# Designing a minibinder against a bacterial ArsR-family DNA-binding transcriptional regulator

Target sequence: MPELLPQPTREEIDLSVVFSTLSDPLRRTAIAFLATLPDYEERNCVSFGFPVAKASLTHHFKILREAGLISQIDYGNRRASSLRRDDIEARFPGLLAMLTDELNREGGIEKAVNSAGKR

Starting binder sequence: SRREARREAARKPGRLLERMAEELESGELDEDSRRFLRFLLRRLEAFMRERAGPERFRRISRAIRRARRIVRDYSPEDIDELIEVLREIAELLQ

In silico complex, binder last:
């Protein structure tokens, strides 16, 4: 049976944790991309195309979940992530719009992913 | 109307800055959070360039540049000044 992995409630989402989490370019890019998708759309962490090892991606997405920015569902043989859009808009009005605006100015997900994954 | 839509889009970042100011009153930001705040301030300026008229944008941009300087050269003694400037920007976005 699918299992929703542990996450903070909307009220438990902490601004300092979110800001620290989004200080990382890879995590910012992931959130911005998820924000461009239809509500509740699920993606696995490798589908973004970040040029880093899968274990590193798994760790980044765990950080995003624990900050309250994504929900993750474990289907047994795979894990999927989706944006907690309503919670983010309630706690941080306008944040997603600024992140997606930046993604568009960078030339889309492919260019942003390459920049975020590199030194 | 287009004027109303532009005003509504500009108000959300102001609310975010007010929440930032409130959070700073109860504690400090760590280095990672300050780095993201610098990023946000740059994005806010770009965001408002597309959504504010030239006269309003000039006032907003000046305040944002001041905030970015405080964050860039940040020390714990700057926290009250940072709070003040963030609230100033939020009011300009009203």
């Amino acid at each position: 049976m699918p299992e929703l992995l542990p996450q903070p409630t909307r009220e438990e989402i902490d601004l300092s944790v979110v800001f620290s989490t989004l200080s990382d370019p890879l995590r910012r890019t992931a959130i911005a991309f998820l924000a461009t998708l239809p509500d509740y759309e699920e993606r696995n962490c490798v589908s973004f195309g970040f040029p880093v090892a899968k274990a590193s991606l798994t760790h980044h997405f765990k950080i995003l979940r624990e900050a309250g920015l994504i929900s993750q569902i474990d289907y047994g043989n795979r894990r999927a992530s989706s944006l907690r859009r309503d919670d983010i808009e309630a706690r941080f009005p306008g944040l997603l719009a600024m992140l997606t605006d930046e993604l568009n100015r960078e030339g889309g997900i492919e260019k942003a992913v390459n920049s975020a994954g590199k030194r | 109307s287009r004027r109303e839509a532009r005003r509504e889009a500009a108000r959300k970042p102001g609310r975010l800055l007010e929440r930032m100011a409130e959070e700073l009153e109860s504690g400090e930001l760590d280095e990672d959070s300050r780095r993201f705040l610098r990023f946000l301030l740059r994005r806010l300026e770009a965001f408002m360039r597309e959504r504010a008229g030239p006269e309003r944008f000039r006032r907003i941009s000046r305040a944002i540049r001041r905030a970015r300087r405080i964050v860039r050269d940040y020390s714990p003694e700057d926290i009250d000044e940072l709070i003040e400037v963030l609230r100033e920007i939020a009011e300009l976005l009203q």

All structures and binding outcomes here are computer predictions, not measurements.

## K12R and F36L

Q: With the starting design as the template, what do K12R in helix 1 and F36L in helix 2 do?

A: They are predicted to destabilize the complex severely, leaving no reliable binding pose. In the template, Lys12 rests on the target's Pro93 and Gly94, while Phe36 nestles among its Phe19, Leu22, Ser23, Arg28, Leu95 and Leu99. The smaller leucine may underfill that largely hydrophobic pocket. The template stays.

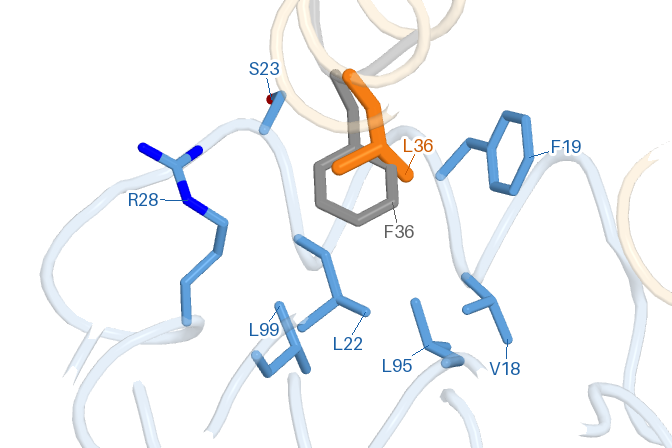
F36L near the target's Phe19, Leu22, Arg28 and Leu95, with the old side chain gray, the new one orange and target residues blue. Throughout, dashed lines are the polar contacts of just the one model drawn; the text counts only contacts that most of the models share.

## K12R and S33A

Q: What if K12R is paired with S33A in helix 2?

A: This pair is predicted to stabilize the complex and becomes the template. Arg12 forms a salt bridge with the target's Glu89. Ala33 gives up serine's hydrogen bonds to the target backbone at Ser16 and Ser20, and packs against Phe19 and Ser20. Either mutation could supply the gain, but arginine is evidently tolerated, which points to F36L as the earlier problem.

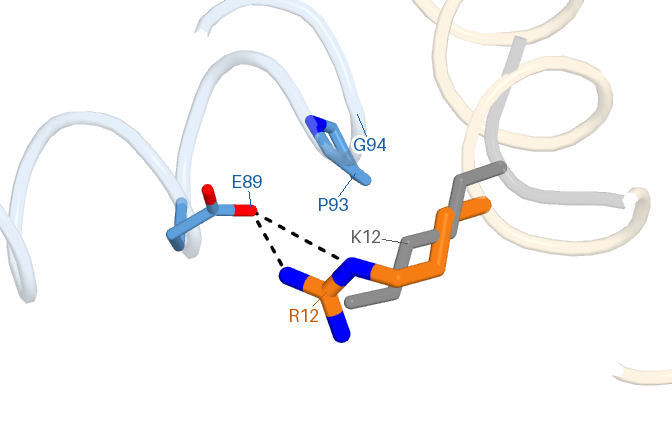
K12R beside the target's Glu89, Pro93 and Gly94.

## R19E, M20E, E23K and L44F

Q: How do R19E, M20E and E23K in helix 1 fare alongside L44F in helix 2?

A: A large predicted destabilization follows, with no dependable pose, so none is kept. The template's Arg19 hydrogen-bonds to the target's Ala90 backbone, Met20 covers its Leu15 and Phe19, and Glu23 pairs with its Arg91. Glutamate cannot donate that hydrogen bond and suits a hydrophobic patch poorly, while Lys23 could repel Arg91. Any of these may contribute.

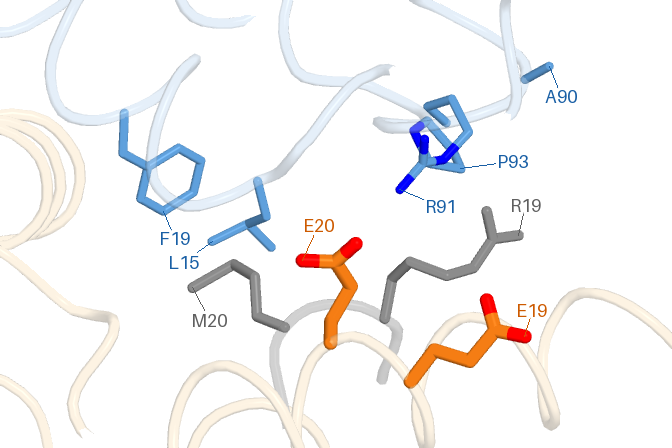
M20E and R19E laid onto the template's pose, near the target's Leu15, Phe19, Ala90 and Arg91.

## M20I, L44F, A46R and L93A

Q: What comes of combining M20I, L44F, A46R and, in helix 4, L93A?

A: Together they are predicted to stabilize the complex, and all enter the template. Ile20 keeps methionine's hydrophobic contact with the target's Leu15 and Phe19. Phe44 only grazes the target's Met98, where leucine packed, Arg46 brushes its Arg105, and Ala93 makes no lasting contact. The binder's Arg19 gains packing on the target's Pro93, while Arg12 loses its salt bridge. These contacts do not clearly explain the gain.

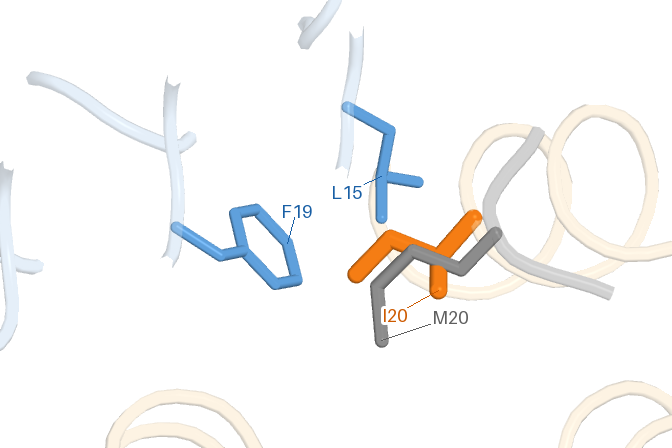
M20I beside the target's Leu15 and Phe19.

## P13L, G27E, L40F and A63P

Q: What happens with P13L in helix 1, G27E in a loop, L40F in helix 2 and A63P in helix 3?

A: The variant is predicted to stabilize the complex and takes over as the template. Leu13 reaches the target's Gly94 and Met98, where proline had no steady contact. Glu27 adds a hydrogen bond to the target's Ser16, although it sits near the like-charged Asp14. Phe40 retains leucine's contact with Met98 but not Leu95, and Pro63 lies off the interface. The added packing and hydrogen bond may both help.

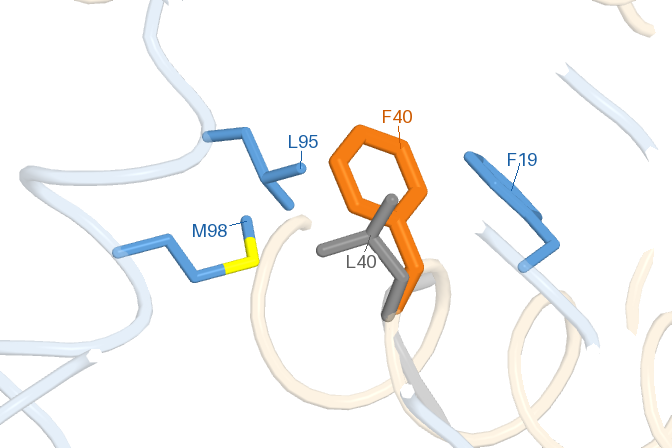
L40F near the target's Phe19, Leu95 and Met98.

## L13A and E50G

Q: What is the effect of L13A with E50G in helix 2?

A: The prediction is a less stable complex, so the template stands. Ala13 merely skims the target's Pro93 and Met98, and Gly50 loses glutamate's salt bridge to its Arg105. Both losses plausibly matter, and glycine also tends to weaken helices.

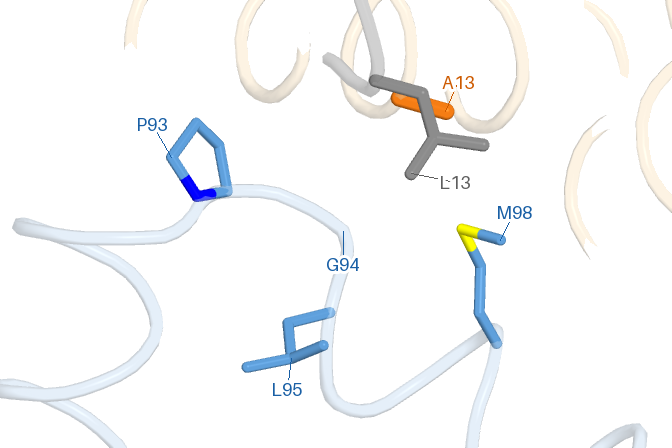
L13A near the target's Pro93, Gly94 and Met98.

## R15A, L17F, E28D and F39W

Q: How does the complex respond to R15A, L17F, the loop mutation E28D and F39W?

A: Its predicted stability is essentially unchanged, and the template is retained. Binder position 15 hardly touches the target's Pro93 either way, and positions 17 and 28 make no steady contact. Trp39 keeps phenylalanine's packing on the target's Arg28 and Glu102 and adds Leu99, with no net benefit to the variant.

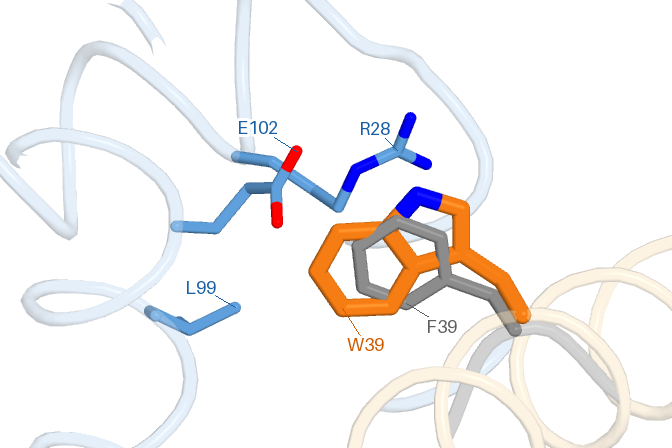
F39W beside the target's Arg28, Leu99 and Glu102.

## R12L, E27H, D32H and F36S

Q: What do R12L, E27H, D32H and F36S do together?

A: They are predicted to destabilize the complex greatly, with no credible pose, and are discarded. The template's Arg12, Glu27 and Asp32 touch the target's Pro93, Ser16 and Ser20, respectively. Replacing Phe36 with a small polar serine probably empties the pocket, though its effect cannot be separated from the others.

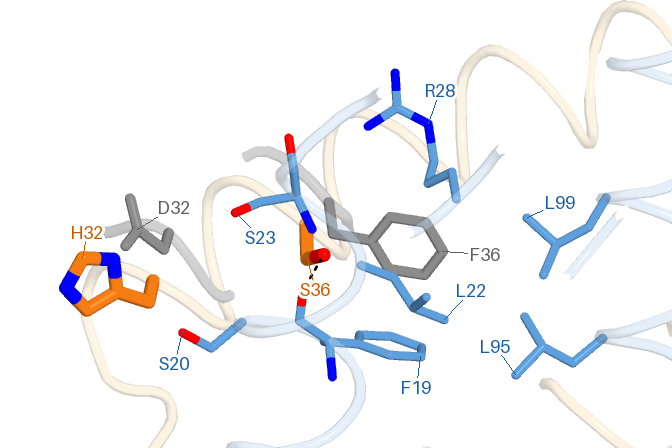
F36S and D32H near the target's Phe19, Ser20, Leu22 and Arg28.

## R12T, D32Y, F40R and E50Q

Q: Where do R12T, D32Y, F40R and E50Q lead?

A: Predicted stability falls sharply and no pose is trustworthy, so the template remains. F40R puts a charge where phenylalanine covered the target's hydrophobic Met98, and E50Q removes the charge that paired with its Arg105. Both are plausible costs, as is disturbed packing at binder positions 12 and 32.

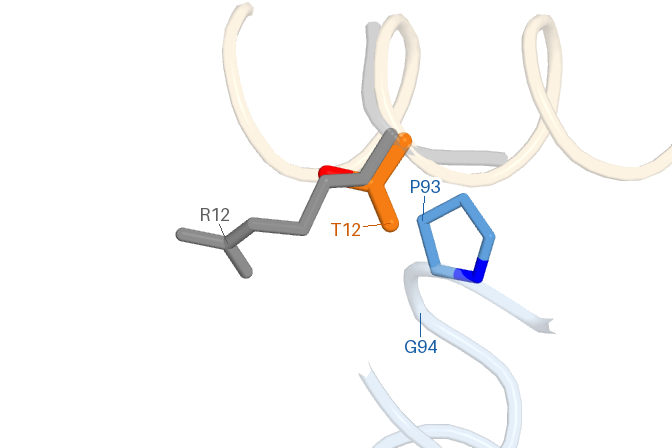
R12T laid onto the template's pose, near the target's Pro93 and Gly94.

## L13Y, L16T, F39G and R46I

Q: What about L13Y and L16T in helix 1, with F39G and R46I in helix 2?

A: This set is predicted to destabilize the complex heavily, leaves the pose unresolved and is dropped. In the template, Leu13 and Leu16 cover the target's Phe92–Gly94 loop and Met98, Phe39 lies on its Arg28 and Glu102, and Arg46 forms salt bridges with its Asp101 and Glu102. Glycine cannot supply that packing, nor isoleucine those bridges, but no single cause stands out.

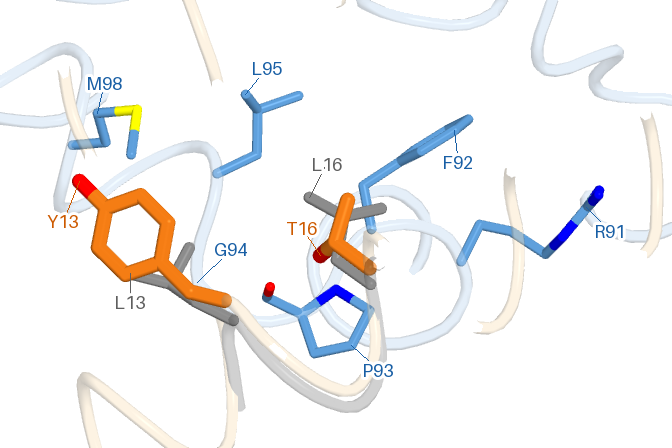
L13Y and L16T laid onto the template's pose, near the target's Phe92, Pro93, Gly94 and Met98.

## L16Y and R51I

Q: How does L16Y fare with R51I in helix 2?

A: The complex is predicted to be much less stable, and the template holds. Tyr16 keeps the target's Phe92 but trades Pro93 for Phe19, and the binder's Leu13 loses Met98. Ile51 removes a like-charge approach to the target's Arg105, which should be harmless. A poor fit of the bulky tyrosine is therefore the likelier cause.

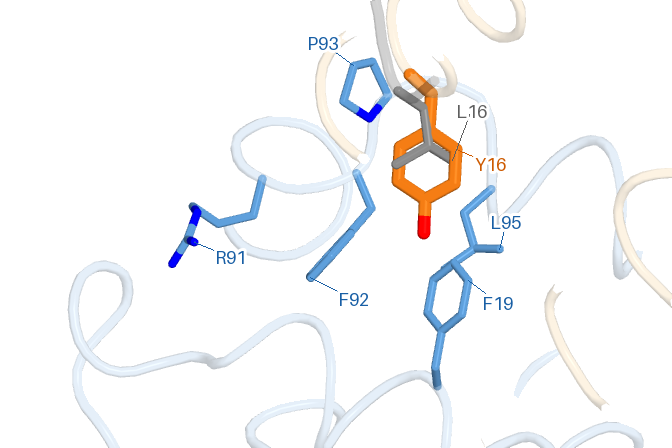
L16Y near the target's Phe19, Phe92 and Pro93.

## L13T, A33L, F36Y and R51Q

Q: What follows from L13T, A33L, F36Y and R51Q?

A: The variant is predicted to destabilize the complex strongly and is set aside. Tyr36 hydrogen-bonds to the target's Ser20 but loses Leu22, Arg28, Leu95 and Leu99. Leu33 moves from the target's Phe19 and Ser20 to Ser16. Thr13 keeps leucine's partners, and Gln51 gains a hydrogen bond to the target's Asp101. The new polar contacts apparently cannot repay the lost pocket packing.

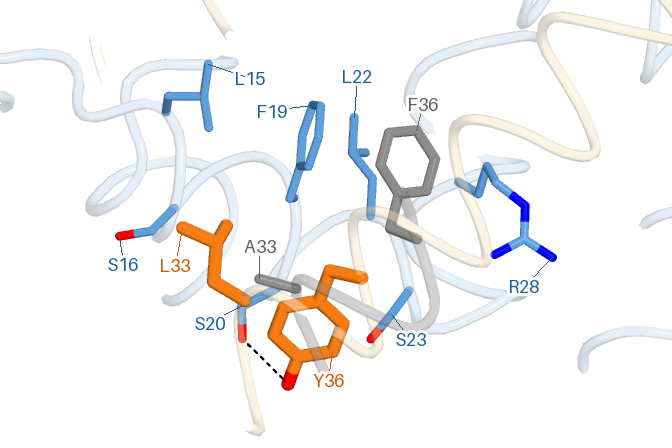
F36Y and A33L near the target's Ser16, Phe19, Ser20 and Leu22.

## R15L and F39W

Q: What does F39W do when paired with R15L?

A: The pair is predicted to have little effect on stability, so the template is kept. Leu15 of the binder sits more fully on the target's Pro93 than arginine did. Trp39 again reaches the target's Leu99, but Phe36 loses it, so the larger ring may simply redistribute packing.

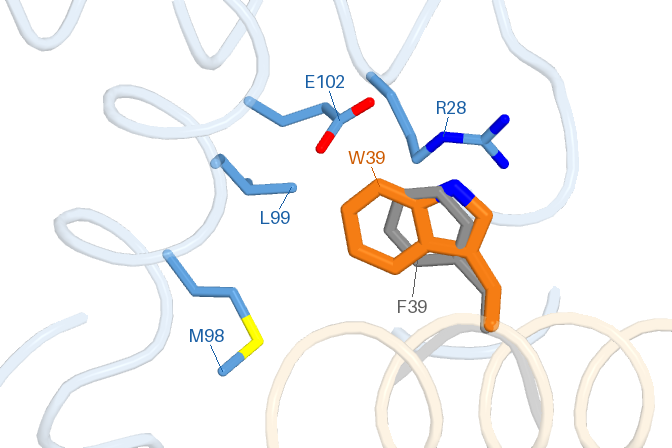
F39W near the target's Arg28, Met98, Leu99 and Glu102.

## R15V, D30E, F36H and F40Y

Q: How do R15V, the loop mutation D30E, F36H and F40Y perform?

A: They are predicted to destabilize the complex and are not adopted. His36 touches only the target's Phe19 and Ser20, suggesting that a smaller, more polar ring fills the pocket poorly. Tyr40 keeps the target's Met98 and adds Phe19, and Val15 packs on its Pro93. Glu30 loses a faint contact with Ser20, and the binder's Glu27 loses its hydrogen bond.

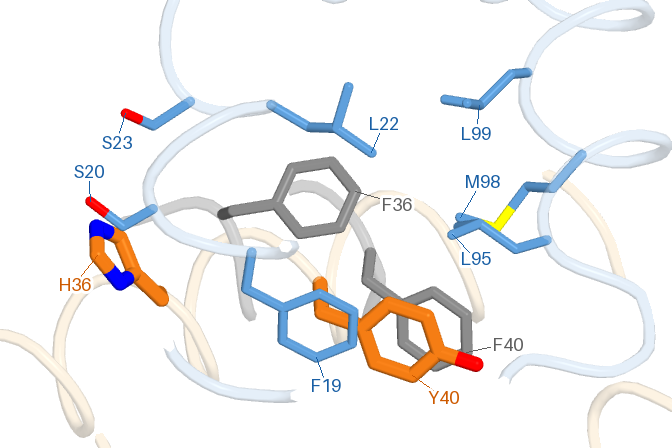
F36H and F40Y near the target's Phe19, Ser20, Leu95 and Met98.

## L16V, R19Q, E27V and F36I

Q: What results from L16V, R19Q, E27V and F36I?

A: A large destabilization is predicted, along with a shifted pose, and the template stays. Ile36 reaches only the target's Phe19 and Ser20, so hydrophobicity alone seems insufficient there. Val16 and Gln19 both lose the target's Pro93, although Gln19 still hydrogen-bonds to Arg91. Val27 cannot keep the hydrogen bond to the target's Ser16.

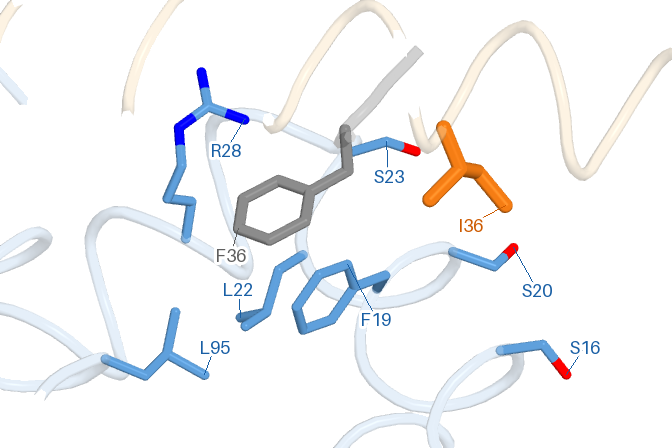
F36I near the target's Phe19, Ser20, Leu22 and Leu95.

## R12L, L13Y, F36D and E50R

Q: What do R12L, L13Y, F36D and E50R yield?

A: They are predicted to destabilize the complex drastically, with no convincing pose, and are rejected. Asp36 would bury a charge in the pocket, and Arg50 would face the target's Arg105 with the same charge. Helix 1's packing on the target's Pro93, Gly94 and Met98 may also suffer.

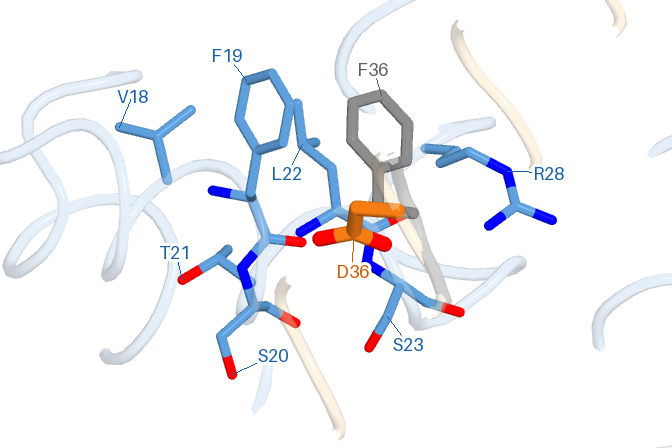
F36D laid onto the template's pose, near the target's Phe19, Leu22, Ser23 and Arg28.

## The final design

The best design is the template formed by the P13L, G27E, L40F and A63P variant, which also carries K12R, S33A, M20I, L44F, A46R and L93A. It is predicted to form a far more stable complex than the starting design, with a confidently modelled interface.

Final sequence: SRREARREAARRLGRLLERIAEELESEELDEDARRFLRFFLRRFERFMRERAGPERFRRISRPIRRARRIVRDYSPEDIDELIEVLREIAELAQ

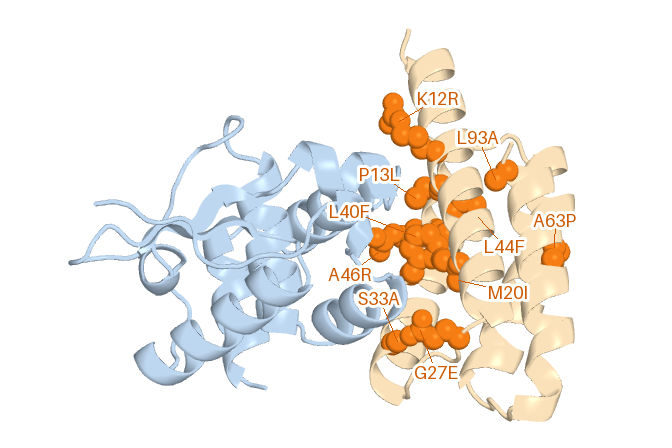
The final complex, with the target pale blue, the binder pale orange and side chains that differ from the start as orange spheres.

## What this target wants from a binder

Above all, the predictions favor phenylalanine at binder position 36, in the pocket lined by the target's Phe19, Leu22, Leu95 and Leu99. Every variant replacing it fares worse, though each also carries other mutations. Around it, they favor a small Ala33, hydrophobic residues at positions 20 and 40 against the target's Phe19 and Met98, and an aromatic ring at 39, where tryptophan shows no advantage.

Along the target's Ala90–Met98 stretch, they favor leucines at binder positions 13 and 16 and arginines at 12 and 19, while position 15 appears tolerant. At the edges, the binder's Arg43 and Arg46 complement the target's acidic Asp101 and Glu102, Glu50 pairs with its Arg105, and Glu27 hydrogen-bonds to its Ser16.

The predictions argue against charges on the hydrophobic patches, resizing Leu13 or Leu16, removing those salt bridges, and trading pocket packing for a hydrogen bond.